# Fitting a nanobody to an archaeal DUF4258 protein

The surface this nanobody covers has a helical stretch rich in arginine, a sheet bearing hydrophobic side chains, and loops that offer backbone hydrogen bonds. It belongs to our target, a DUF4258 domain-containing protein from Archaea.

Target sequence: MLIDKIKEQILLNNYIITFHAHRRMDERGISTEDLVNLILDGSIIEDYPDSRPCPSALIAGRAGWRYCHAVVALCENHLRIITVYWPEDGEWKDNMTRRMN

Starting nanobody: EVQLVESGGGVVQPGRSLRLSCAASGFTISDYAMHWVRQAPGKGLEWIGNILSEGAAFYNPSLKSLVTISRDDSTNTLYLQMNSLRAEDTAIYYCARDKSDGIGPPGRYDSWGKGTLVTVSS

Computed backbone of the complex, before any changes:
Amino acid sequence: MLIDKIKEQILLNNYIITFHAHRRMDERGISTEDLVNLILDGSIIEDYPDSRPCPSALIAGRAGWRYCHAVVALCENHLRIITVYWPEDGEWKDNMTRRMN
Amino acid sequence: EVQLVESGGGVVQPGRSLRLSCAASGFTISDYAMHWVRQAPGKGLEWIGNILSEGAAFYNPSLKSLVTISRDDSTNTLYLQMNSLRAEDTAIYYCARDKSDGIGPPGRYDSWGKGTLVTVSS
């Protein structure tokens, strides 16, 4: 999956934020502007080509002064925002590398 | 009391399919990310995949679409469908609950089942 295709969908305003993702954003204090900025700044750090319903990726990028993670699904005709969160140091090294158990 | 009980394991021939179940009690499975993890003899834990609270499913890329994770919210049951089984799929299979609702293997699971053994043998 190519990050440029995901960024293109963001710039074209061709994405949906699922109800679940909206709720997570509200709980975590992440605005739609933060989401857009993290994706446009971001890079794919994990790729899940077999995810259902559509191929998905984990994107890390900046939302203001903080690194933020978004899980996105790139469907045939739109992008879906599955969840968004602030990565925790206990789970992630340098916000980019998943720590081993 | 949170409990996870796996079932459906057994001895199967290579090339066959098997469906594992995980009955959950003490919580609603659609409120959590639920995972399948396995441990082959003499090896460490291998993350198979998960299903998030909102219903999207994610899989270990090395497993090459041989598995499908689903759940039935009316029976509070998680499922793992495995197809085209091979000898290297012999393992104890666990379901696990994750308080986070993130993609991929978490650093920690907060509840585990006792596992169900799958043996793939001629």
């Amino acid at each position: 999956m190519l990050i440029d295709k995901i960024k293109e969908q963001i710039l074209l305003n061709n994405y949906i934020i699922t109800f679940h993702a909206h709720r997570r954003m509200d709980e975590r204090g992440i605005s739609t502007e933060d989401l857009v900025n993290l994706i446009l700044d971001g890079s794919i750090i994990e790729d899940y080509p077999d995810s259902r319903p559509c191929p998905s990726a984990l994107i890390a990028g900046r939302a203001g002064w903080r690194y933020c993670h978004a899980v996105v699904a790139l469907c045939e005709n739109h992008l879906r925002i599955i969840t968004v969160y602030w990565p925790e140091d206990g789970e992630w090294k340098d916000n980019m590398t998943r720590r081993m158990n | 009391e949170v409990q996870l009980v796996e079932s459906g394991g057994g001895v199967v021939q290579p090339g066959r399919s098997l469906r594992l179940s995980c009955a959950a009690s003490g919580f609603t499975i659609s409120d959590y990310a639920m995972h399948w993890v396995r441990q082959a003899p003499g090896k460490g834990l291998e993350w198979i995949g998960n299903i998030l609270s909102e219903g999207a499913a994610f899989y270990n890329p090395s497993l090459k679409s041989l598995v499908t994770i689903s759940r039935d919210d009316s029976t509070n049951t998680l499922y793992l469908q495995m197809n085209s089984l091979r000898a290297e799929d012999t393992a104890i299979y666990y379901c696990a609950r994750d308080k986070s609702d993130g993609i991929g293997p978490p650093g920690r699971y907060d509840s585990w089942g006792k596992g169900t053994l799958v043996t793939v043998s001629s």

Numbering runs sequentially along each chain, without an antibody scheme. At the start, the binder's CDR2 loop reaches from target His20 across Ile82 and Tyr48 to the loop around Arg52. Its CDR3 loop meets target Arg24, Tyr48, Val71, Glu91 and Arg98.

All structures and outcomes here are computed predictions, not experimental measurements. Each trial makes one or two replacements in the reference, meaning the best binder so far.

## 1. Ala57 to Tyr and Arg108 to Tyr

Changing Ala57 to Tyr and Arg108 to Tyr makes predicted binding weaker. In the reference, binder Ala57 in CDR2 shares a backbone hydrogen bond with target Arg52, while binder Arg108 in CDR3 grazes target Glu91. The variant cannot be placed reliably on the target, so neither tyrosine can be singled out. Both are dropped.

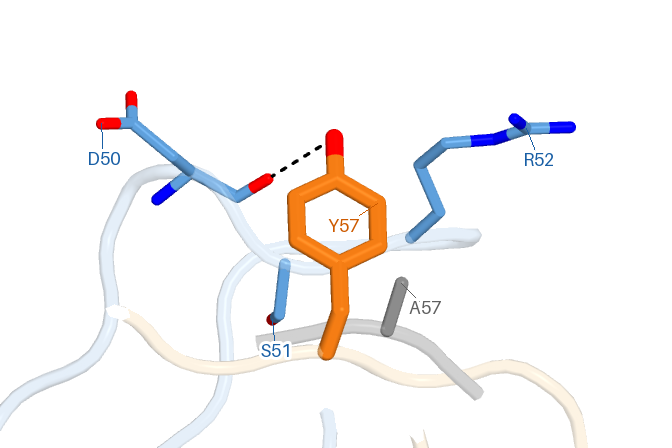
Binder Ala57 to Tyr, with the old side chain in gray, the new one in orange, and target Asp50, Ser51 and Arg52 in blue. Only one of the repeated predictions is pictured each time, with dashes for its possible hydrogen bonds; a bond that most other predictions lack is treated as absent in the text.

## 2. Ser53 to Gly

Predicted affinity for the Ser53 to Gly variant goes up sharply. The CDR2 serine hydrogen-bonds to target His20, which glycine only brushes. Elsewhere, binder Asp31 gains a salt bridge with target Arg23 and a backbone hydrogen bond with target Arg24, and binder Leu52 takes over from binder Glu54 against target Ile82. Glycine's small size and flexibility may let the binder settle differently. This variant becomes the reference.

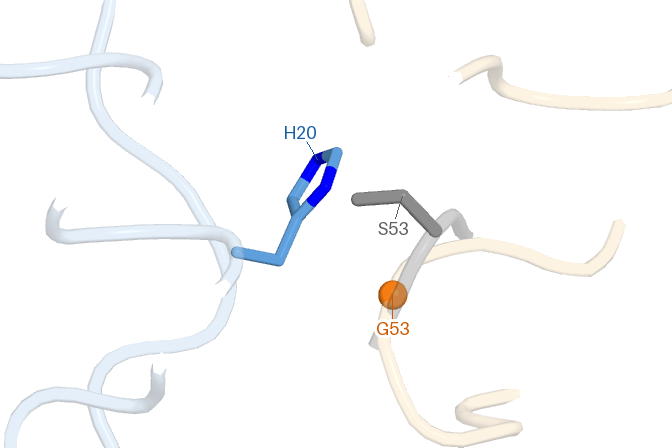
Binder Ser53 to Gly near target His20, with the old binder laid onto the new pose.

## 3. Ala56 to Thr

With Ala56 changed to Thr, the binder's modelled affinity falls. Both CDR2 side chains rest against target Ile82, but their neighbours rearrange. Binder Leu52 leaves target Ile82 and Thr83, and binder Glu54 trades its hydrogen bond to the target's His20 backbone for contacts that include a salt bridge with target Arg80. A polar, branched residue may fit this hydrophobic spot poorly. Alanine stays.

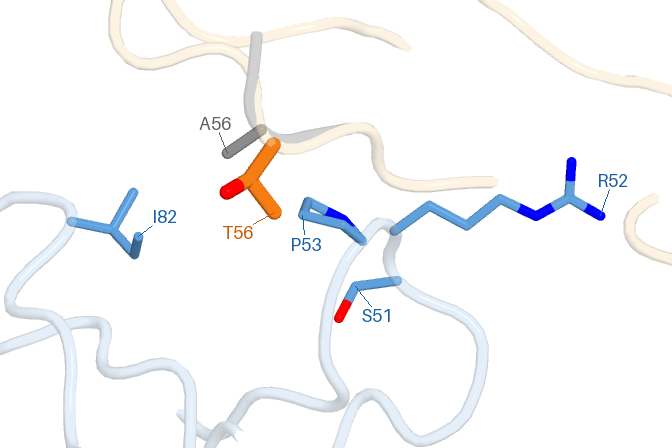
Binder Ala56 to Thr beside target Ser51, Arg52, Pro53 and Ile82.

## 4. Ser100 to Asp and Asp101 to Glu

The variant with Ser100 to Asp and Asp101 to Glu is predicted to perform far worse than the reference. In CDR3, Ser100 makes only slight contact, whereas Asp101 hydrogen-bonds to target His20 and Thr83 and forms salt bridges with target Arg24 and Arg28. Glutamate keeps the charge but may be too long for that network. With two changes and no trustworthy model of the complex, that remains an inference. The pair is discarded.

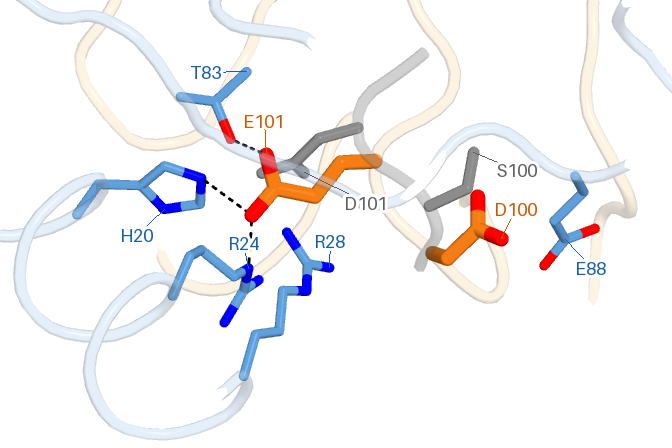
Binder Ser100 to Asp and Asp101 to Glu with target His20, Arg24, Arg28, Thr83 and Glu88.

## 5. Glu54 to Asp and Phe58 to Met

A double replacement in CDR2, Glu54 to Asp and Phe58 to Met, greatly weakens predicted binding. Binder Glu54 normally reaches the backbone of target His20, and the ring of binder Phe58 lies against target Tyr48, Ser51, Ser56, Val71 and Ile82. Shortening one side chain while making the other flexible could loosen the loop, but the variant's position is too uncertain to tell. Neither change is kept.

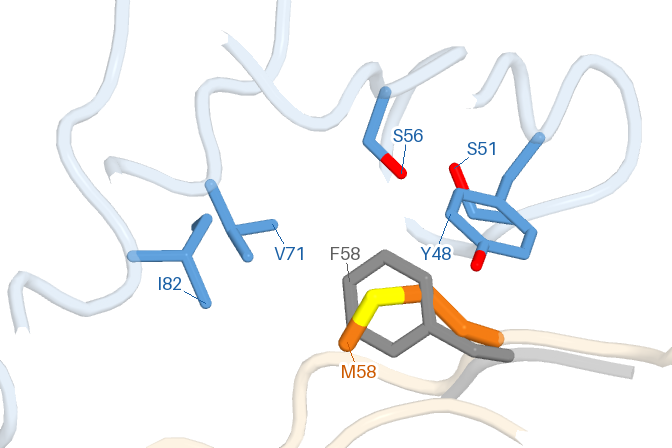
Binder Phe58 to Met among target Tyr48, Ser51, Ser56, Val71 and Ile82.

## 6. Leu52 to Gln

Leu52 to Gln, placed in the reference, appears unfavorable to predicted binding. The CDR2 leucine touches target Ile82 and Thr83, while glutamine keeps only Ile82. Binder Phe58 also loses target Ile82, and binder Glu54 shifts from target His20 toward Thr18 and Arg80. A polar amide is probably a poorer partner for this part of the sheet, and leucine remains.

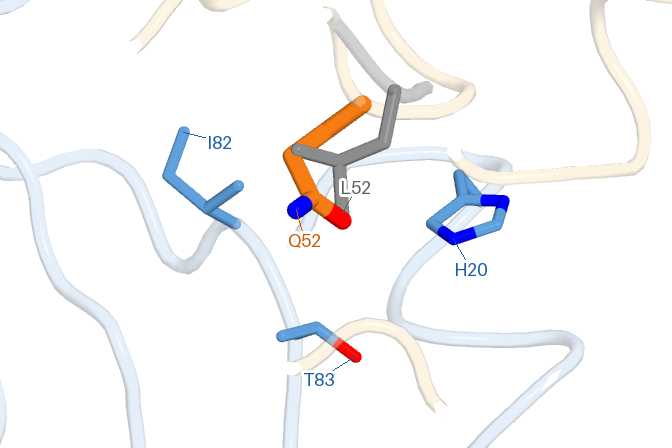
Binder Leu52 to Gln with target His20, Ile82 and Thr83.

## 7. Asp101 to Pro and Pro106 to Glu

Changing Asp101 to Pro and Pro106 to Glu makes computed binding much weaker. Binder Pro106 only skims target Glu91, but proline at binder position 101 removes the carboxylate that pairs with target Arg24 and Arg28. That loss is a plausible cause, although the two CDR3 changes are not separated and no dependable pose emerges. The reference stands.

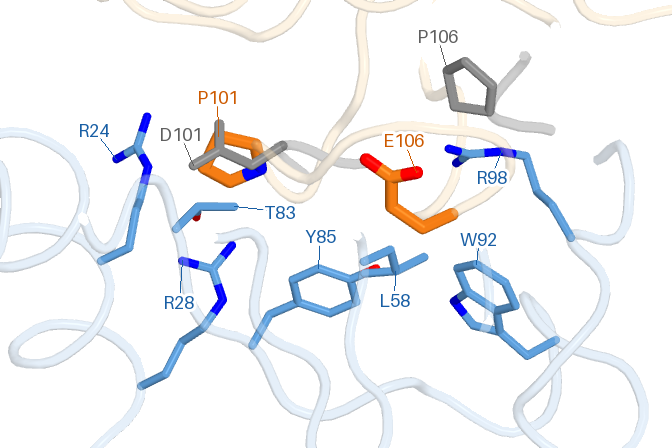
Binder Asp101 to Pro and Pro106 to Glu with target Arg24, Arg28, Leu58, Thr83, Tyr85, Trp92 and Arg98.

## 8. Ala56 to Phe and Phe58 to Trp

Predicted affinity goes up for the variant combining Ala56 to Phe and Phe58 to Trp. Where binder Ala56 reaches only target Ile82, phenylalanine also covers target Arg52, Pro53, Cys54, Ala73 and Arg80. Binder Trp58 keeps much of the old ring's footprint and adds a hydrogen bond to target Ser56. The larger rings seem to fill space between the target's loop and sheet, though this trial cannot divide the credit. Both enter the reference.

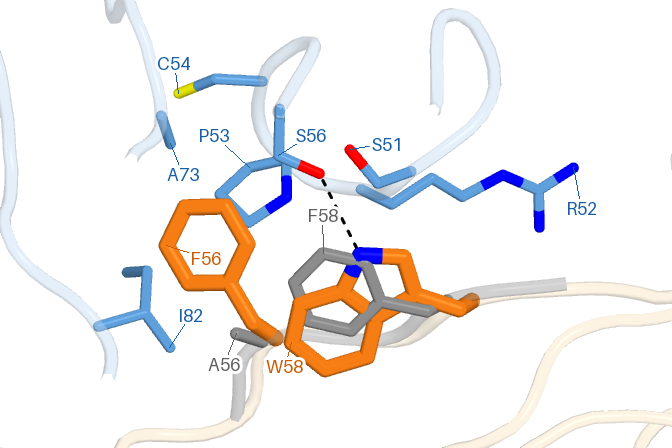
Binder Ala56 to Phe and Phe58 to Trp with target Ser51, Arg52, Pro53, Cys54, Ser56, Ala73 and Ile82.

## 9. Glu54 to Leu

When the binder is modified by Glu54 to Leu, its expected affinity falls. Glutamate hydrogen-bonds to target Thr18 and the backbone of target His20, while leucine finds no lasting contact. This spot at the start of a target helix appears to want a hydrogen-bond acceptor, which a hydrocarbon side chain cannot supply. Glutamate is retained.

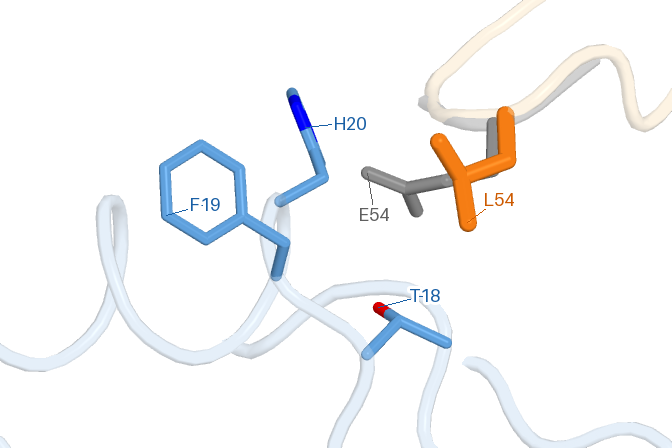
Binder Glu54 to Leu near target Thr18, Phe19 and His20.

## 10. Trp58 to Ala

In the predictions, the Trp58 to Ala variant performs about on par with the reference. Alanine still meets target Tyr48 but gives up target Ser51, Ser56 and Ile82. Other binder residues may compensate: Trp47 gains contact with target Tyr48, Leu52 with target Ile82, and Phe56 with target Ser51. The large ring looks dispensable in this setting, but without a gain the reference keeps it.

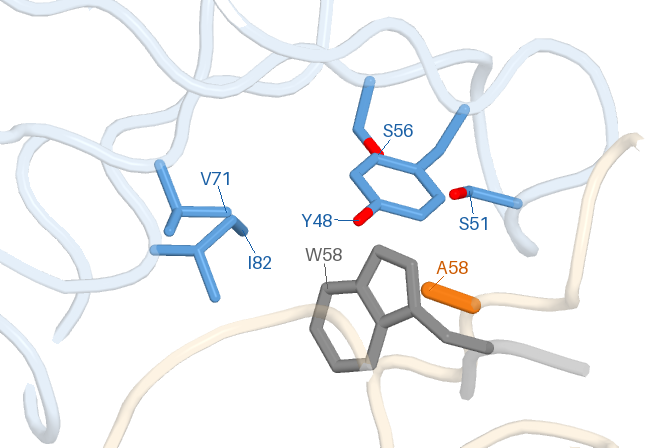
Binder Trp58 to Ala among target Tyr48, Ser51, Ser56, Val71 and Ile82.

## 11. Glu54 to Asp

The conservative replacement Glu54 to Asp leaves predicted binding about as it is. The shorter acid loses the hydrogen bonds to target Thr18 and His20, but sits against Thr18 and forms a salt bridge with target Arg80. One polar interaction apparently substitutes for another, an option leucine lacks. The reference is unchanged.

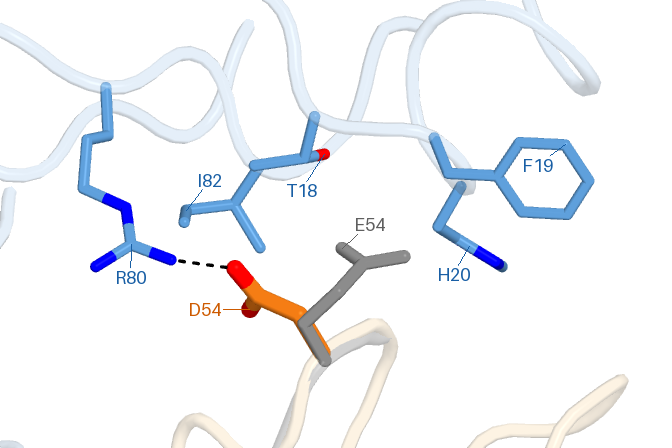
Binder Glu54 to Asp with target Thr18, Phe19, His20, Arg80 and Ile82.

## 12. Ala57 to Glu

Ala57 to Glu seems inconsequential for modelled binding. The backbone hydrogen bond with target Arg52 survives, and glutamate leans against that arginine without forming a salt bridge. Meanwhile, binder Tyr59, Lys64 and Val67 lose their hydrogen bonds to the same arginine, so gains and losses may cancel. The replacement is not carried forward.

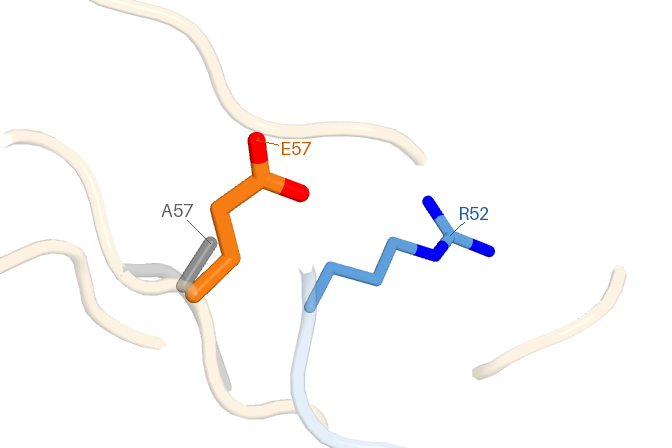
Binder Ala57 to Glu beside target Arg52.

## 13. Pro106 to Leu

Pro106 to Leu makes predicted binding stronger. The proline has no consistent target contact and leucine only grazes target Glu91, so direct contacts explain little. Removing proline's backbone constraint may let CDR3 adjust: binder Lys99 gains a backbone hydrogen bond with target Arg28. Binder Trp58 also reaches target Val71. Leucine joins the reference.

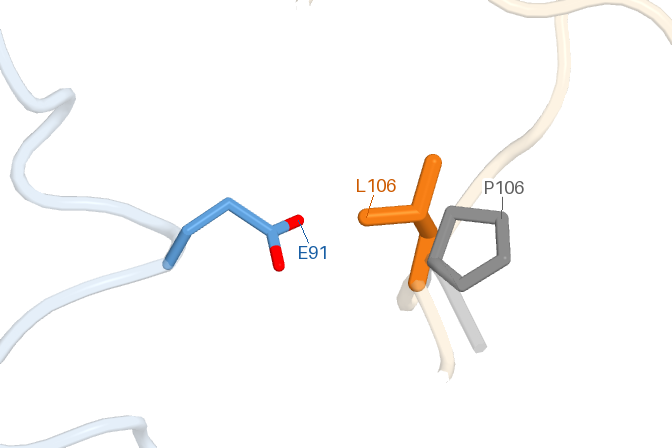
Binder Pro106 to Leu near target Glu91.

## 14. Phe56 to Ala

Computed affinity for the Phe56 to Ala variant goes down. The ring nestles against target Arg52, Pro53, Cys54, Ala73 and Ile82, whereas alanine just reaches the first two. Because binder Trp58 is still present, this isolates a contribution from the phenylalanine, probably through the surface it buries. The ring stays.

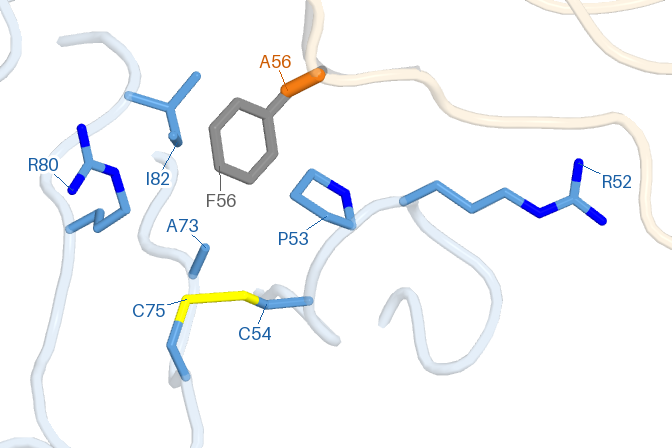
Binder Phe56 to Ala with target Arg52, Pro53, Cys54, Ala73, Cys75, Arg80 and Ile82.

## 15. Gly104 to Thr

With Gly104 changed to Thr, the binder's predicted affinity falls. Threonine turns a glancing contact with target Arg98 into a hydrogen bond, yet binder Lys99 loses its bond with target Arg28 and binder Trp58 leaves target Val71. CDR3 may need glycine's backbone freedom more than an extra hydrogen bond. Glycine is kept.

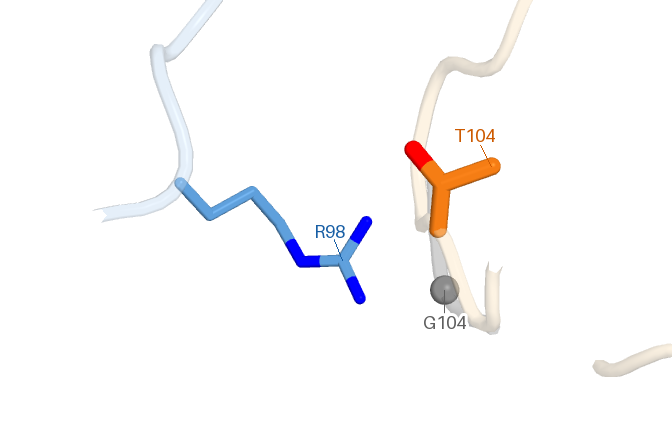
Binder Gly104 to Thr beside target Arg98.

## 16. Ala57 to Ile

The Ala57 to Ile variant is predicted to perform better than the reference. Both residues make the same backbone hydrogen bond with target Arg52, so the contacts do not explain the gain. Isoleucine's branched side chain favors an extended backbone and might steady the pairing in a way alanine and glutamate do not. This becomes the reference.

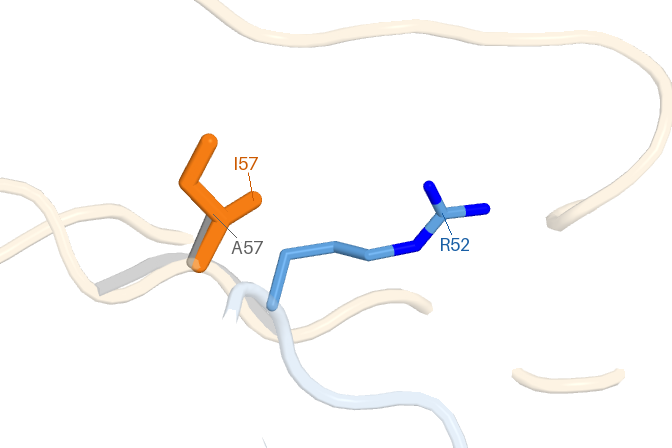
Binder Ala57 to Ile beside target Arg52.

## 17. Asp101 to Pro and Ile103 to Val

Two CDR3 replacements, Asp101 to Pro and Ile103 to Val, greatly weaken modelled binding. Valine preserves isoleucine's contacts with target Tyr48, Val71 and Arg98. Proline touches target Tyr85 but abandons the polar network with target His20, Arg24, Arg28 and Thr83. Losing the aspartate is therefore the likelier cause, although it is not tested alone. Neither replacement is adopted.

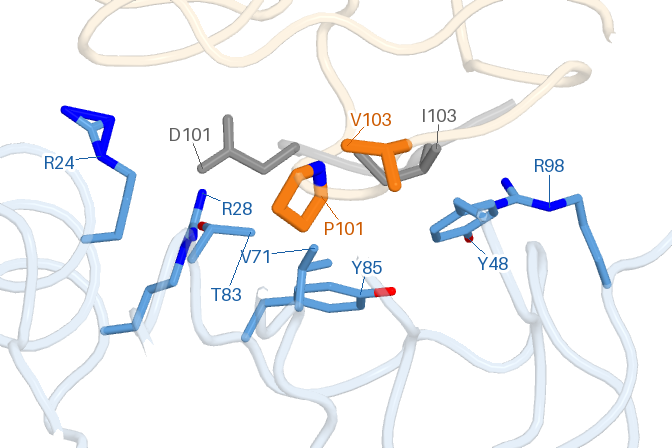
Binder Asp101 to Pro and Ile103 to Val with target Arg24, Arg28, Tyr48, Val71, Thr83, Tyr85 and Arg98.

## 18. Trp58 to Phe and Leu106 to Pro

Together, Trp58 to Phe and Leu106 to Pro appear strongly unfavorable to predicted binding. Phenylalanine cannot make tryptophan's hydrogen bond to target Ser56, and proline, like leucine, hardly meets the target. Nearby, binder Phe56 loses target Arg52 and Ala73, and binder Pro105 loses its backbone hydrogen bond with target Arg98. Both loops may be disturbed, but the effects cannot be separated. The reference holds.

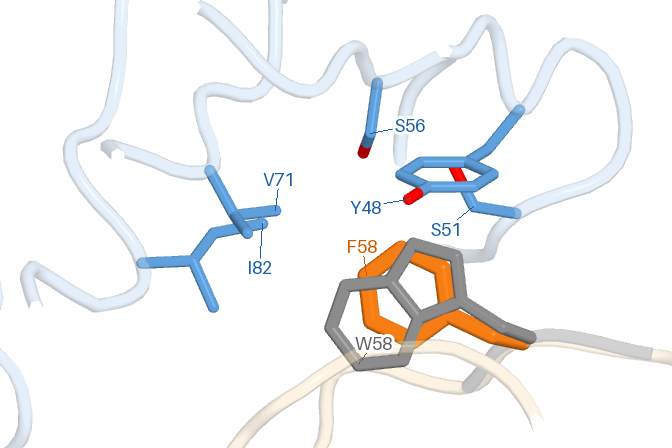
Binder Trp58 to Phe among target Tyr48, Ser51, Ser56, Val71 and Ile82.

## What this target wants from a binder

The top-ranked variant is the one from trial 16, which carries Ser53 to Gly, Ala56 to Phe, Ala57 to Ile, Phe58 to Trp and Pro106 to Leu. It ranks far above the start, and its interface is predicted with confidence.

Final nanobody: EVQLVESGGGVVQPGRSLRLSCAASGFTISDYAMHWVRQAPGKGLEWIGNILGEGFIWYNPSLKSLVTISRDDSTNTLYLQMNSLRAEDTAIYYCARDKSDGIGPLGRYDSWGKGTLVTVSS

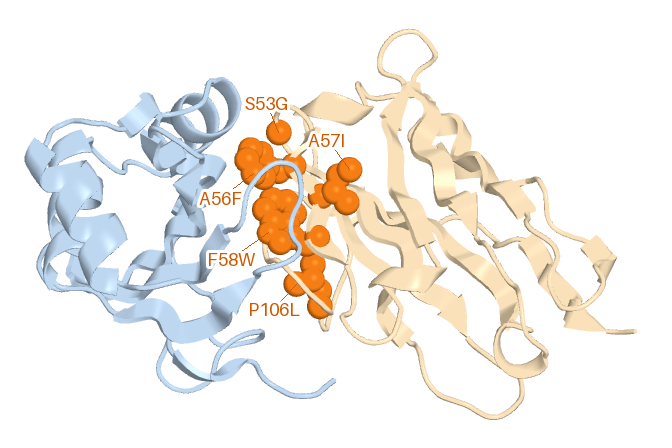
The whole final complex, with the target in pale blue, the binder in pale orange and the side chains that differ from the start as orange spheres.

Along the target's basic helix, the predictions favor well-placed acids. Binder Asp101 bridges target Arg24 and Arg28, and binder Asp31 pairs with target Arg23. Binder position 54 accepts either acid once the binder has Phe56 and Trp58. Binder Lys99 and Lys64 complement target Glu27 and Asp50, respectively.

Against the target's sheet and adjoining loop, the predictions favor a largely hydrophobic CDR2, with leucine at 52, glycine at 53, an aromatic ring at 56 and isoleucine at 57, whose backbone pairs with target Arg52. Binder position 58 is less clear, since alanine roughly matches tryptophan where tested. In CDR3, Ile103 covers target Tyr48 and Val71, the binder's backbone bonds to target Arg98 and Glu91, and glycine at 104 and leucine at 106 are preferred, perhaps for loop shape.

The binder replacements to avoid, by these predictions, are glutamine at 52, leucine at 54, alanine or threonine at 56, and threonine at 104. Binder Asp101 is also best left alone, since every variant that replaces it ranks far lower, although each carries a second change.